Substitutions in a minibinder against a fungal nucleoside 2-deoxyribosyltransferase

The site on this nucleoside 2-deoxyribosyltransferase from leotiomyceta posed a problem of mixed chemistry. Its helices offered leucine, isoleucine and valine side chains to be shielded from water, while neighboring loops presented acidic, polar and aromatic groups. A 70-residue minibinder had to accommodate both kinds of surface using two helices. Every complex described here was a computed model, and every binding outcome was a prediction drawn from such models, with nothing measured.

Target sequence: MLRVAAISNAQRIRARAFSFSSMAQQRSQVIHAPSEEAPRGVRSVFLAGTTSRVDTTDWRETLSSLLSETTITIYNPYRPDWDSTWREDVDFAPYRQQVEWELDMQEKVDTIVVYFHPATQAPISLLELGLCARVPGKAIVCCPEGYWKRGNVQMVCQRYGVEMVESIEGLRDAIVKRMPADA

Starting binder: YSFLDDPDLTDEEKLEEFEDMMFMFAIEAARALLESGGKNNKELKAAIFAEAARMEKDYDDFKEKVKQKQ

Backbone model:
């Protein structure tokens, strides 16, 4: 009560400066599983794919940082509260809820990024590509050299006109091209 | 996974069989889901994804056991 009634001009100026600084840090929205938060971006992307334990940097974090000044909604299936002891079975409710969330958001988004980490076999990412490759314009695939089925991924993408890129920076560029020019 | 119990296979051959099985599962599962044409097959999709995740975990566990022997 007293602070509201006694705000000085200097306090008002400092509050405005702080507000501008907060707004300038990130324009993108990152939604982690299992959040039901409404998307606010002009476009949306889902980050499918795998990450190796041996990576020094998480590719999802790297791509999200590269997109931070865009007005995109990014769906990231990583859960900070994921319990590594959870059974990965459909009859285990937390796991089923995660997979259902991932499938729901993949249907809703404008773009699915499928990253094939070369240190993994990634059967789930192969399955995800198989489900979306025939939907025109839906997927962007990054399949770096060294992935064990890279040739198969390349042939699928060529057959169905799926955009392939060779790097995380290439993913950023492809996503930005898909955003409205006047957004 | 009957091939894991085959005494005629080396650990490397067992790894290759596991990898081939995971790849074939992913391809056939995607085909089956697309052929069902179903908007109402979310439970089937979730079950197939769970099986793929279970196979990858079992593969990673076996691969780690083989690595520790070296």
């Amino acid at each position: 009560m007293l602070r509201v009634a006694a705000i000085s001009n200097a306090q008002r100026i400092r509050a405005r400066a702080f507000s501008f600084s907060s707004m300038a840090q990130q324009r993108s929205q990152v939604i982690h599983a299992p959040s039901e938060e409404a998307p606010r971006g002009v476009r949306s992307v889902f980050l499918a794919g795998t990450t190796s334990r041996v990576d020094t940097t998480d590719w999802r974090e790297t791509l999200s940082s590269l997109l931070s000044e865009t007005t995109i909604t990014i769906y990231n299936p990583y859960r900070p509260d994921w319990d590594s002891t959870w059974r990965e079975d459909v009859d285990f409710a937390p796991y089923r809820q995660q997979v259902e969330w991932e499938l729901d958001m993949q249907e809703k988004v404008d773009t699915i990024v499928v990253y094939f980490h070369p240190a993994t076999q990634a059967p789930i990412s192969l399955l995800e590509l198989g489900l979306c490759a025939r939907v025109p314009g839906k997927a962007i695939v990054c399949c770096p050299e060294g992935y064990w089925k890279r040739g198969n991924v390349q042939m699928v993408c060529q057959r169905y006109g799926v955009e392939m890129v060779e790097s995380i920076e290439g993913l950023r560029d492809a996503i930005v091209k898909r955003m409205p020019a006047d957004a | 996974y009957s091939f894991l119990d085959d005494p005629d296979l080396t650990d490397e051959e067992k790894l290759e069989e596991f990898e081939d099985m995971m790849f074939m599962f992913a391809i056939e599962a995607a085909r089956a889901l697309l052929e069902s044409g179903g908007k109402n097959n979310k439970e089937l999709k979730a079950a197939i994804f769970a099986e793929a995740a279970r196979m990858e975990k079992d593969y990673d566990d076996f691969k780690e056991k083989v690595k520790q022997k070296q």

All substitutions were in the binder. Each candidate was built from, and compared with, the best design so far, called the reference.

Candidate 1. A29G, in helix 1, gave a predicted gain. Ala29 had only grazed target Leu127, and glycine did the same, but binder Phe23 picked up a contact with target Leu126. Removing the methyl group may have let the helix settle differently against the target. This candidate became the reference.

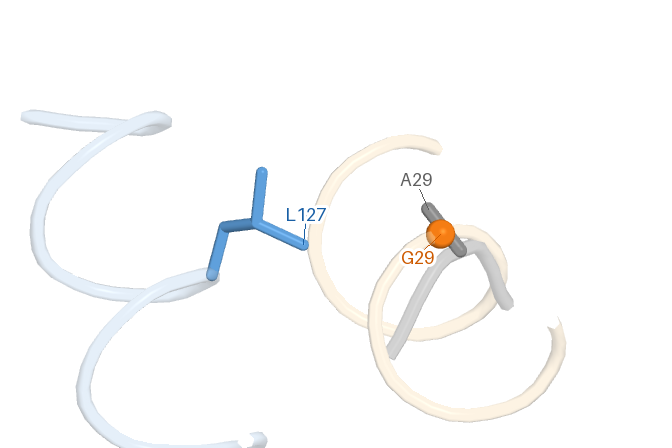
A29G beside target Leu127, with the old side chain in gray, the new one in orange and target residues in blue. Only one of the repeated predictions is pictured each time, with dashes for its possible hydrogen bonds; the text counts only contacts that most of the models share.

Candidate 2. E19D, in helix 1, was inferior by the score. Glu19 had rested against target Gln121 and Trp148. Aspartate keeps the charge on a side chain one methylene shorter, but this complex could not be modeled reliably, so its contacts were unknown. Glu19 stayed.

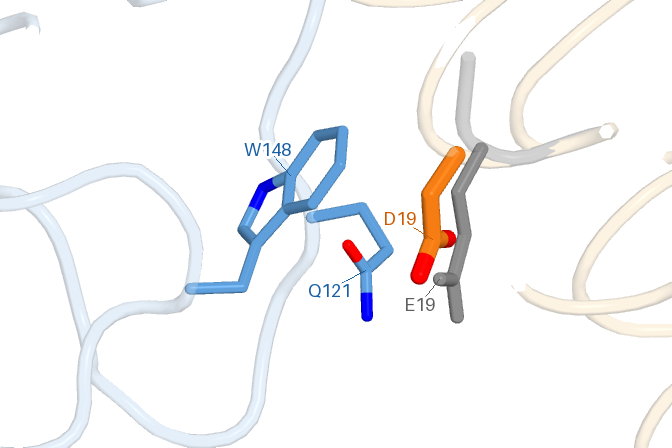
E19D with target Gln121 and Trp148.

Candidate 3. K57R, in helix 2, was predicted to boost binding. Lys57 had no consistent partner on the target, whereas arginine formed a salt bridge with target Glu88. Its longer reach and broad guanidinium group probably suited that loop carboxylate better. Arg57 was carried forward.

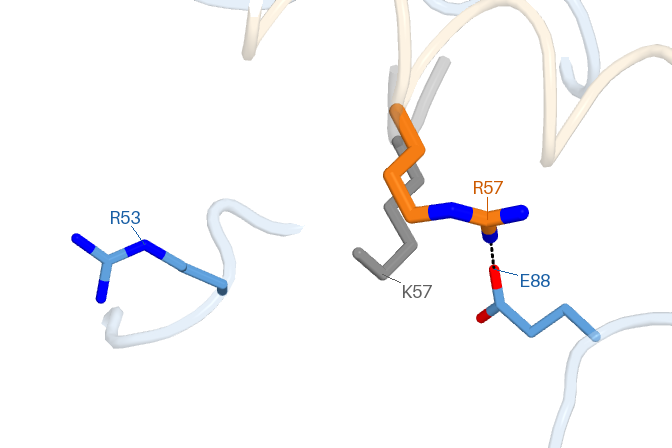
K57R with target Arg53 and Glu88.

Candidate 4. I48G+A50L, both in helix 2, produced a predicted loss. Ile48 had packed against target Leu127, which glycine scarcely reached. Leu50 met the same target residues as Ala50, Asp89 and Tyr95. Lost nonpolar contact, a more flexible helix or crowding by leucine could each have contributed, and the pair could not separate these effects. Neither substitution was kept.

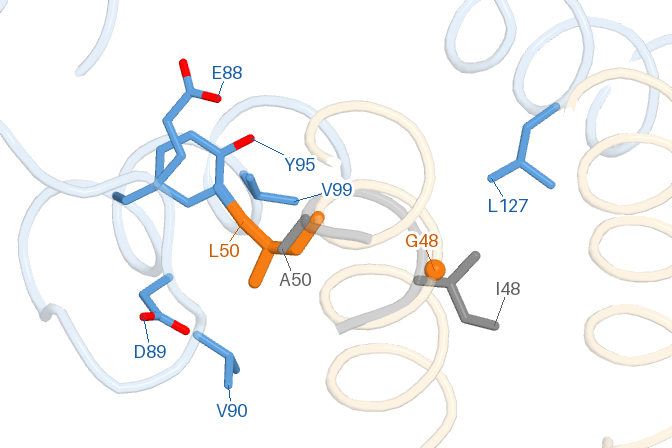
I48G+A50L with target Asp89, Tyr95, Leu127 and nearby residues.

Candidate 5. E19D, now tested alongside Arg57, was again predicted to diminish binding. This time the complex could be interpreted: Asp19 lay against target Trp148 as Glu19 did, and binder Arg54 gained a hydrogen bond to the backbone of target Glu88. These contacts did not explain the loss, and the reference stood.

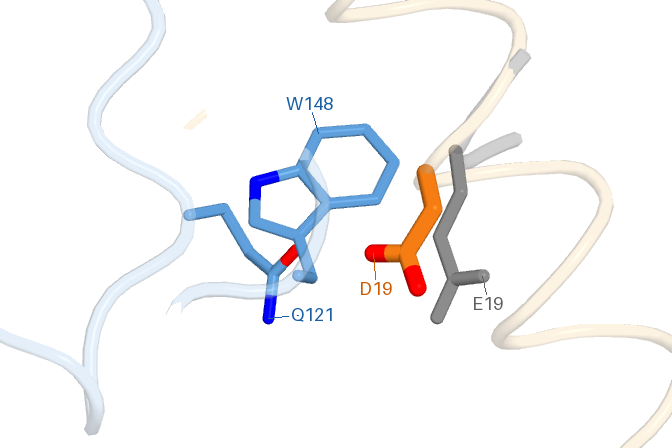
E19D near target Gln121 and Trp148.

Candidate 6. A47G, in helix 2, left the prediction essentially unchanged. Both alanine and glycine made only glancing contact with target Val90, suggesting that the methyl group contributed little. Binder Arg54 gained its hydrogen bond to the backbone of target Glu88 here too, with no net benefit. Ala47 was retained.

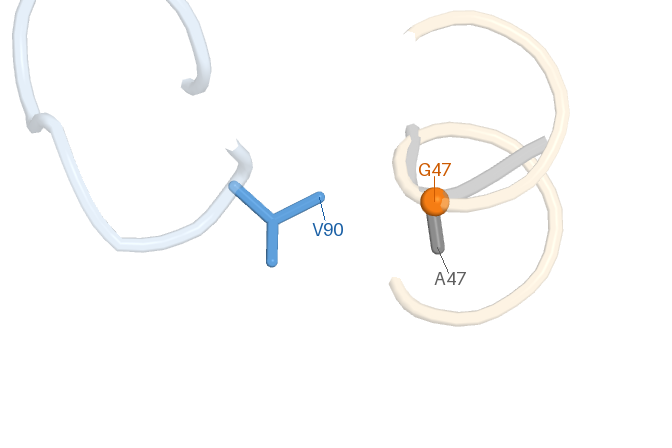
A47G beside target Val90.

Candidate 7. With L33F, in helix 1, the candidate was inferior by the score. Phenylalanine contacted target Leu131 as leucine had, but neighboring binder Leu34 lost its own contact with that residue. The rigid ring may have disturbed a patch that two leucines could share. Leu33 stayed.

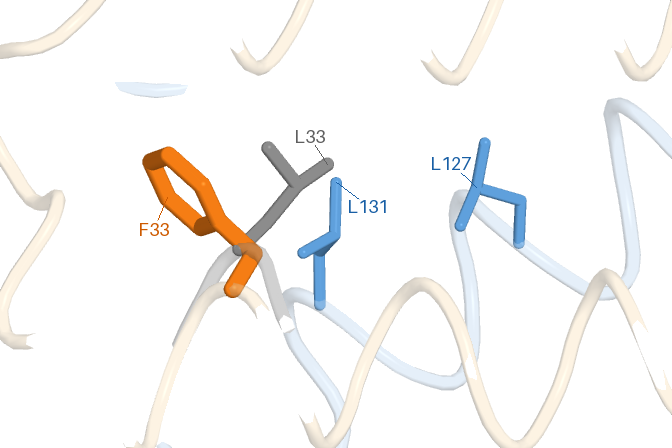
L33F with target Leu127 and Leu131.

Candidate 8. E56L, in helix 2, caused a large predicted loss. Glu56 had hydrogen-bonded to the backbone of target Ala122 and leaned on target Pro123. No dependable model of the variant complex emerged, though a purely nonpolar side chain plausibly suited this partly polar spot poorly. The substitution was dropped.

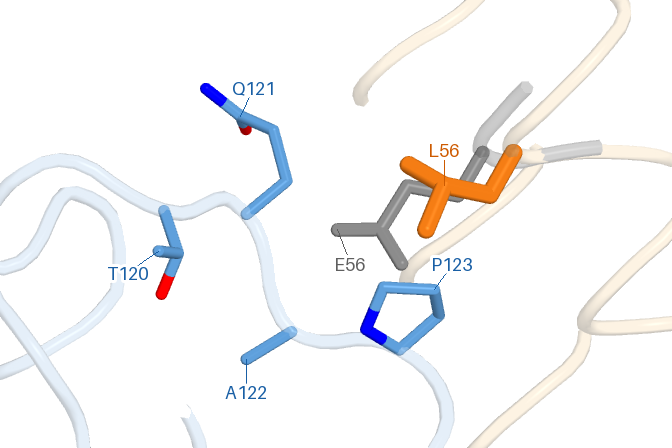
E56L with target Thr120, Gln121, Ala122 and Pro123.

Candidate 9. F49I+R57V, both in helix 2, was predicted to diminish binding. Phe49 had reached across target Val99, Leu103, Ile124, Leu127, Glu128 and Leu131; of these, isoleucine held only Ile124. Val57 gave up the salt bridge to target Glu88 and found no lasting replacement. Either change could account for the loss, and both were discarded.

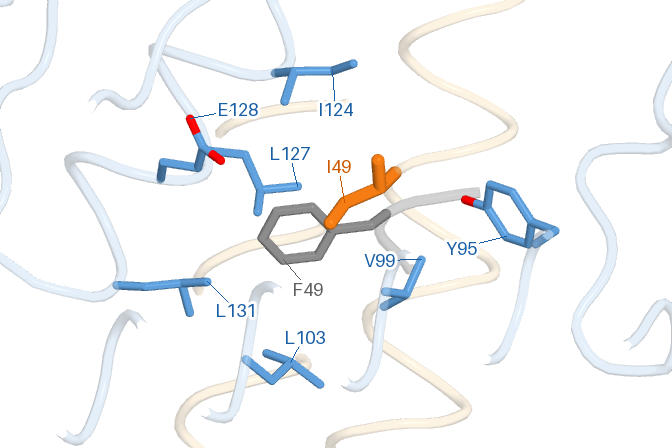
F49I among target Val99, Leu103, Ile124, Leu127, Leu131 and their neighbors.

Candidate 10. E19A+A52L, one substitution in each helix, was superior by the score. Ala19 kept the contact with target Trp148. Ala52 had only brushed target Pro123 and Ile124, while leucine nestled against both and reached Leu127. Binder Arg54 gained packing and a hydrogen bond with target Glu88, the latter to its backbone. Three binder contacts lapsed: Ala26 with target Pro123, Ile48 with target Leu127, and the Glu56 hydrogen bond to target Ala122. Filling nonpolar space with leucine was a plausible source of the gain, but neither substitution was tested alone. Both entered the reference.

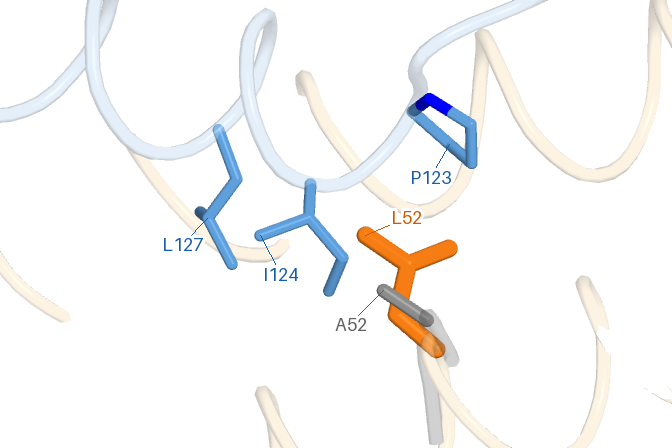
A52L with target Pro123, Ile124 and Leu127.

Candidate 11. A large predicted loss followed K45A, in helix 2. Lys45 had lain along target Leu103 and formed a salt bridge with target Glu107. Alanine offers neither the long aliphatic stem nor the charge, and either could have mattered. The variant's placement was too uncertain to tell, and Lys45 stayed.

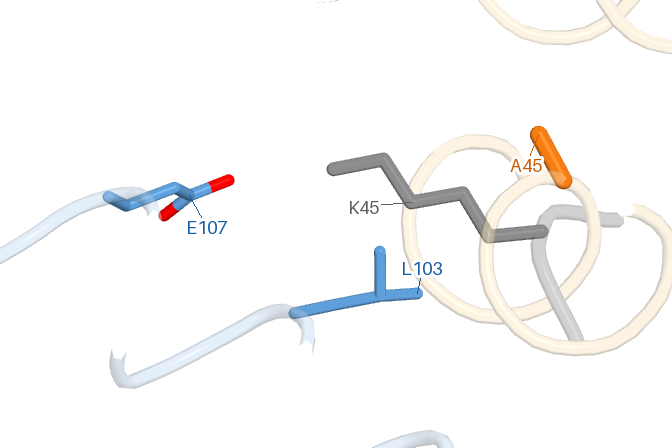
K45A laid onto the earlier design's pose, with target Leu103 and Glu107.

Candidate 12. A53M, in helix 2, was inferior by the score. Ala53 had sat against target Glu88, whereas methionine contacted target Tyr95 and Ile124 instead. Although these partners suit a nonpolar side chain, the extra bulk may have hindered close approach to the Glu88 loop. Alanine was kept.

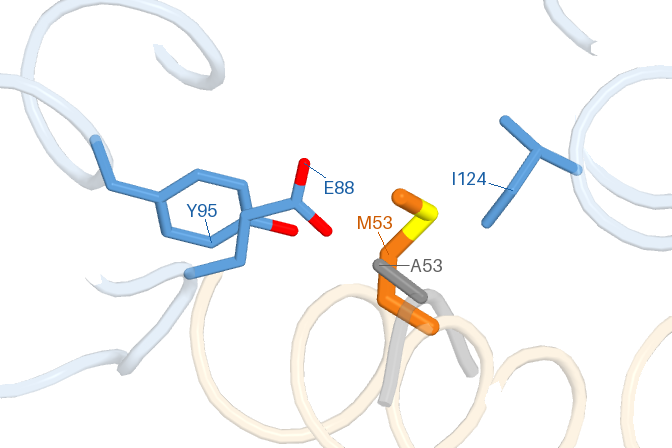
A53M with target Glu88, Tyr95 and Ile124.

Candidate 13. E56L, repeated on the updated reference, was predicted to diminish binding sharply and again yielded no trustworthy complex. By now Glu56 only rested on target Pro123, so losing the Ala122 hydrogen bond could not explain both results. A preference for a polar, hydrated side chain here fitted both, but remained an inference. Glu56 stayed.

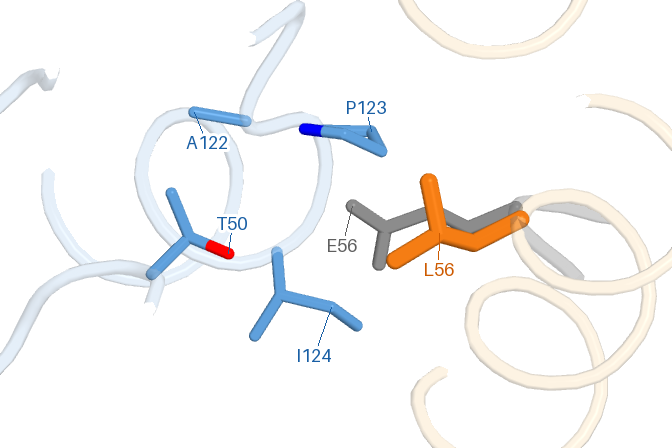
E56L laid onto the earlier design's pose, with target Thr50, Ala122, Pro123 and Ile124.

Candidate 14. A26I, in helix 1, led to a large predicted loss. Ala26 had touched target Leu127, and isoleucine added target Pro123 and Leu126. However, binder Phe23 came away from target Leu126, Trp148 and Asn152. The branched side chain probably acted as a wedge, gaining local contacts at the expense of the ring one turn away. It was not adopted.

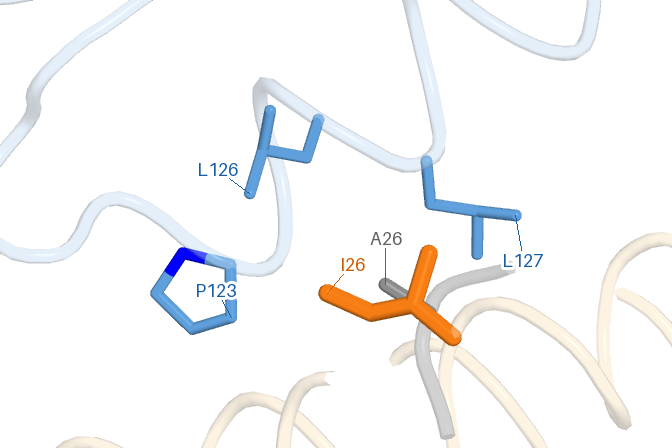
A26I with target Pro123, Leu126 and Leu127.

Candidate 15. F23K, in helix 1, was far inferior by the score. Phe23 had been seated among target Leu126, Trp148, Lys149 and Asn152. The lysine variant could not be placed with confidence, but trading a flat nonpolar ring for a positive charge near target Lys149 was likely unfavorable. The reference was unchanged.

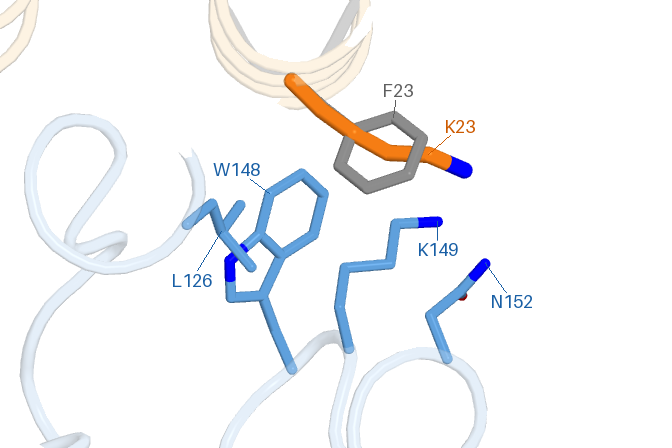
F23K with target Leu126, Trp148, Lys149 and Asn152.

Candidate 16. F23W also brought a large predicted loss. Tryptophan retained all the target partners of phenylalanine, and the only contact lost was the packing of binder Arg54 against target Glu88. That hardly explained the size of the effect. Together with F23K, it suggested that the site favored the particular size and shape of phenylalanine, which was kept.

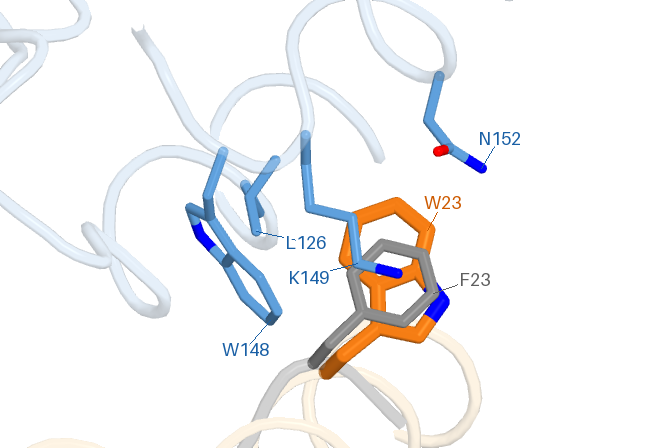
F23W with target Leu126, Trp148, Lys149 and Asn152.

Candidate 17. A53V, in helix 2, was predicted to diminish binding greatly. Valine preserved alanine's contact with target Glu88 and added target Ile124, so the contacts alone gave no cause. As with methionine, space may have been limiting, and valine's branching next to the backbone is both harder to accommodate and less favorable in a helix. Ala53 stayed.

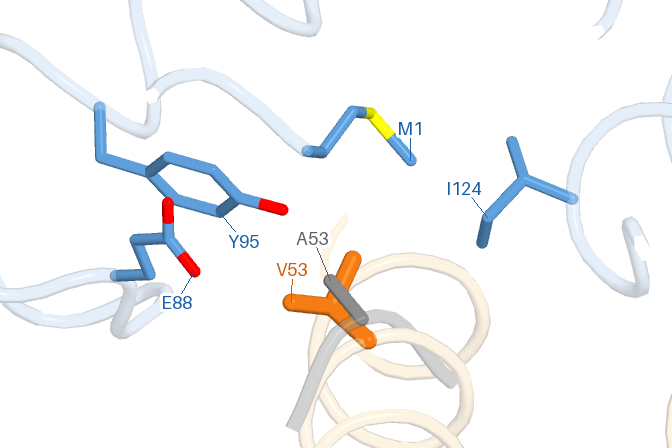
A53V with target Glu88, Tyr95 and Ile124.

Candidate 18. A46I, in helix 2, delivered a predicted gain. Ala46 had hardly reached target Val90 and Val99, while isoleucine packed against both and against Glu100, apparently filling spare room. Binder Glu43 gained a salt bridge with target Arg96, and binder Ala26 and Leu34 gained contacts with target Leu126 and Arg134, respectively. Binder Met22 lost target Gln121, and binder Lys45 lost its salt bridge to target Glu107, suggesting that this bridge was dispensable here. Ile46 was carried forward.

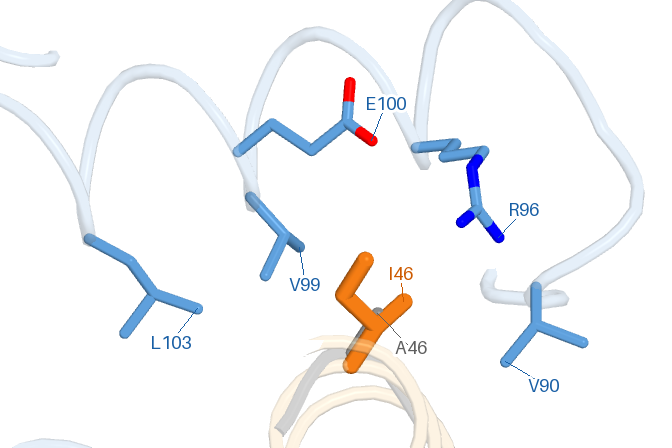
A46I with target Val90, Arg96, Val99, Glu100 and Leu103.

Candidate 18 was the best design overall, carrying E19A+A29G+A46I+A52L+K57R. It was far superior to the starting binder by the score, and its interface was modeled with confidence.

Final binder: YSFLDDPDLTDEEKLEEFADMMFMFAIEGARALLESGGKNNKELKIAIFAELARMERDYDDFKEKVKQKQ

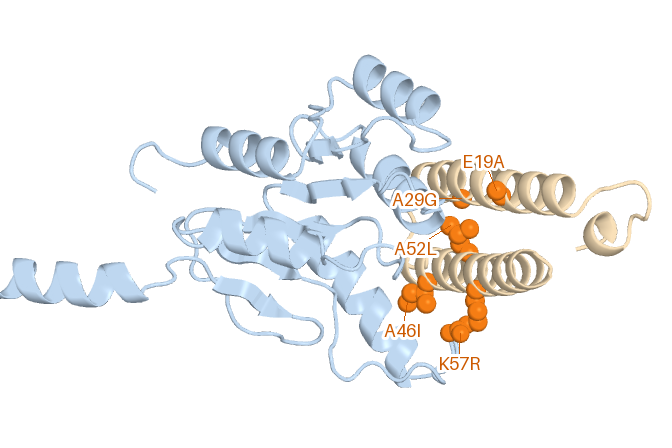
The whole final complex, with the target in pale blue, the binder in pale orange and side chains that differ from the start as orange spheres.

For this target, the predictions favored a nonpolar core with closely matched side-chain sizes. Binder Phe49 spanned the target surface around Val99, Leu103, Ile124, Leu127 and Leu131, while binder Phe23 sat against target Leu126 and Trp148. Medium aliphatic residues completed the core: binder Leu33 at target Leu131, binder Ile46 at target Val90 and Val99, and binder Leu52, introduced together with Ala19, at target Pro123 and Ile124. Small residues were preferred at binder positions 26, 29 and 53.

At the rim, the predictions favored binder Arg57 facing target Glu88, with binder Arg54 paired to target Asp89. They also favored keeping binder Lys45 along target Leu103 and binder Glu56 beside target Pro123. They argued against enlarging binder Ala26 or Ala53, replacing Phe23 with lysine or tryptophan, and placing aspartate at 19, phenylalanine at 33, alanine at 45 or leucine at 56. Added bulk was associated with predicted gains where alanine had barely reached a nonpolar patch, and with losses where it already fitted against the target.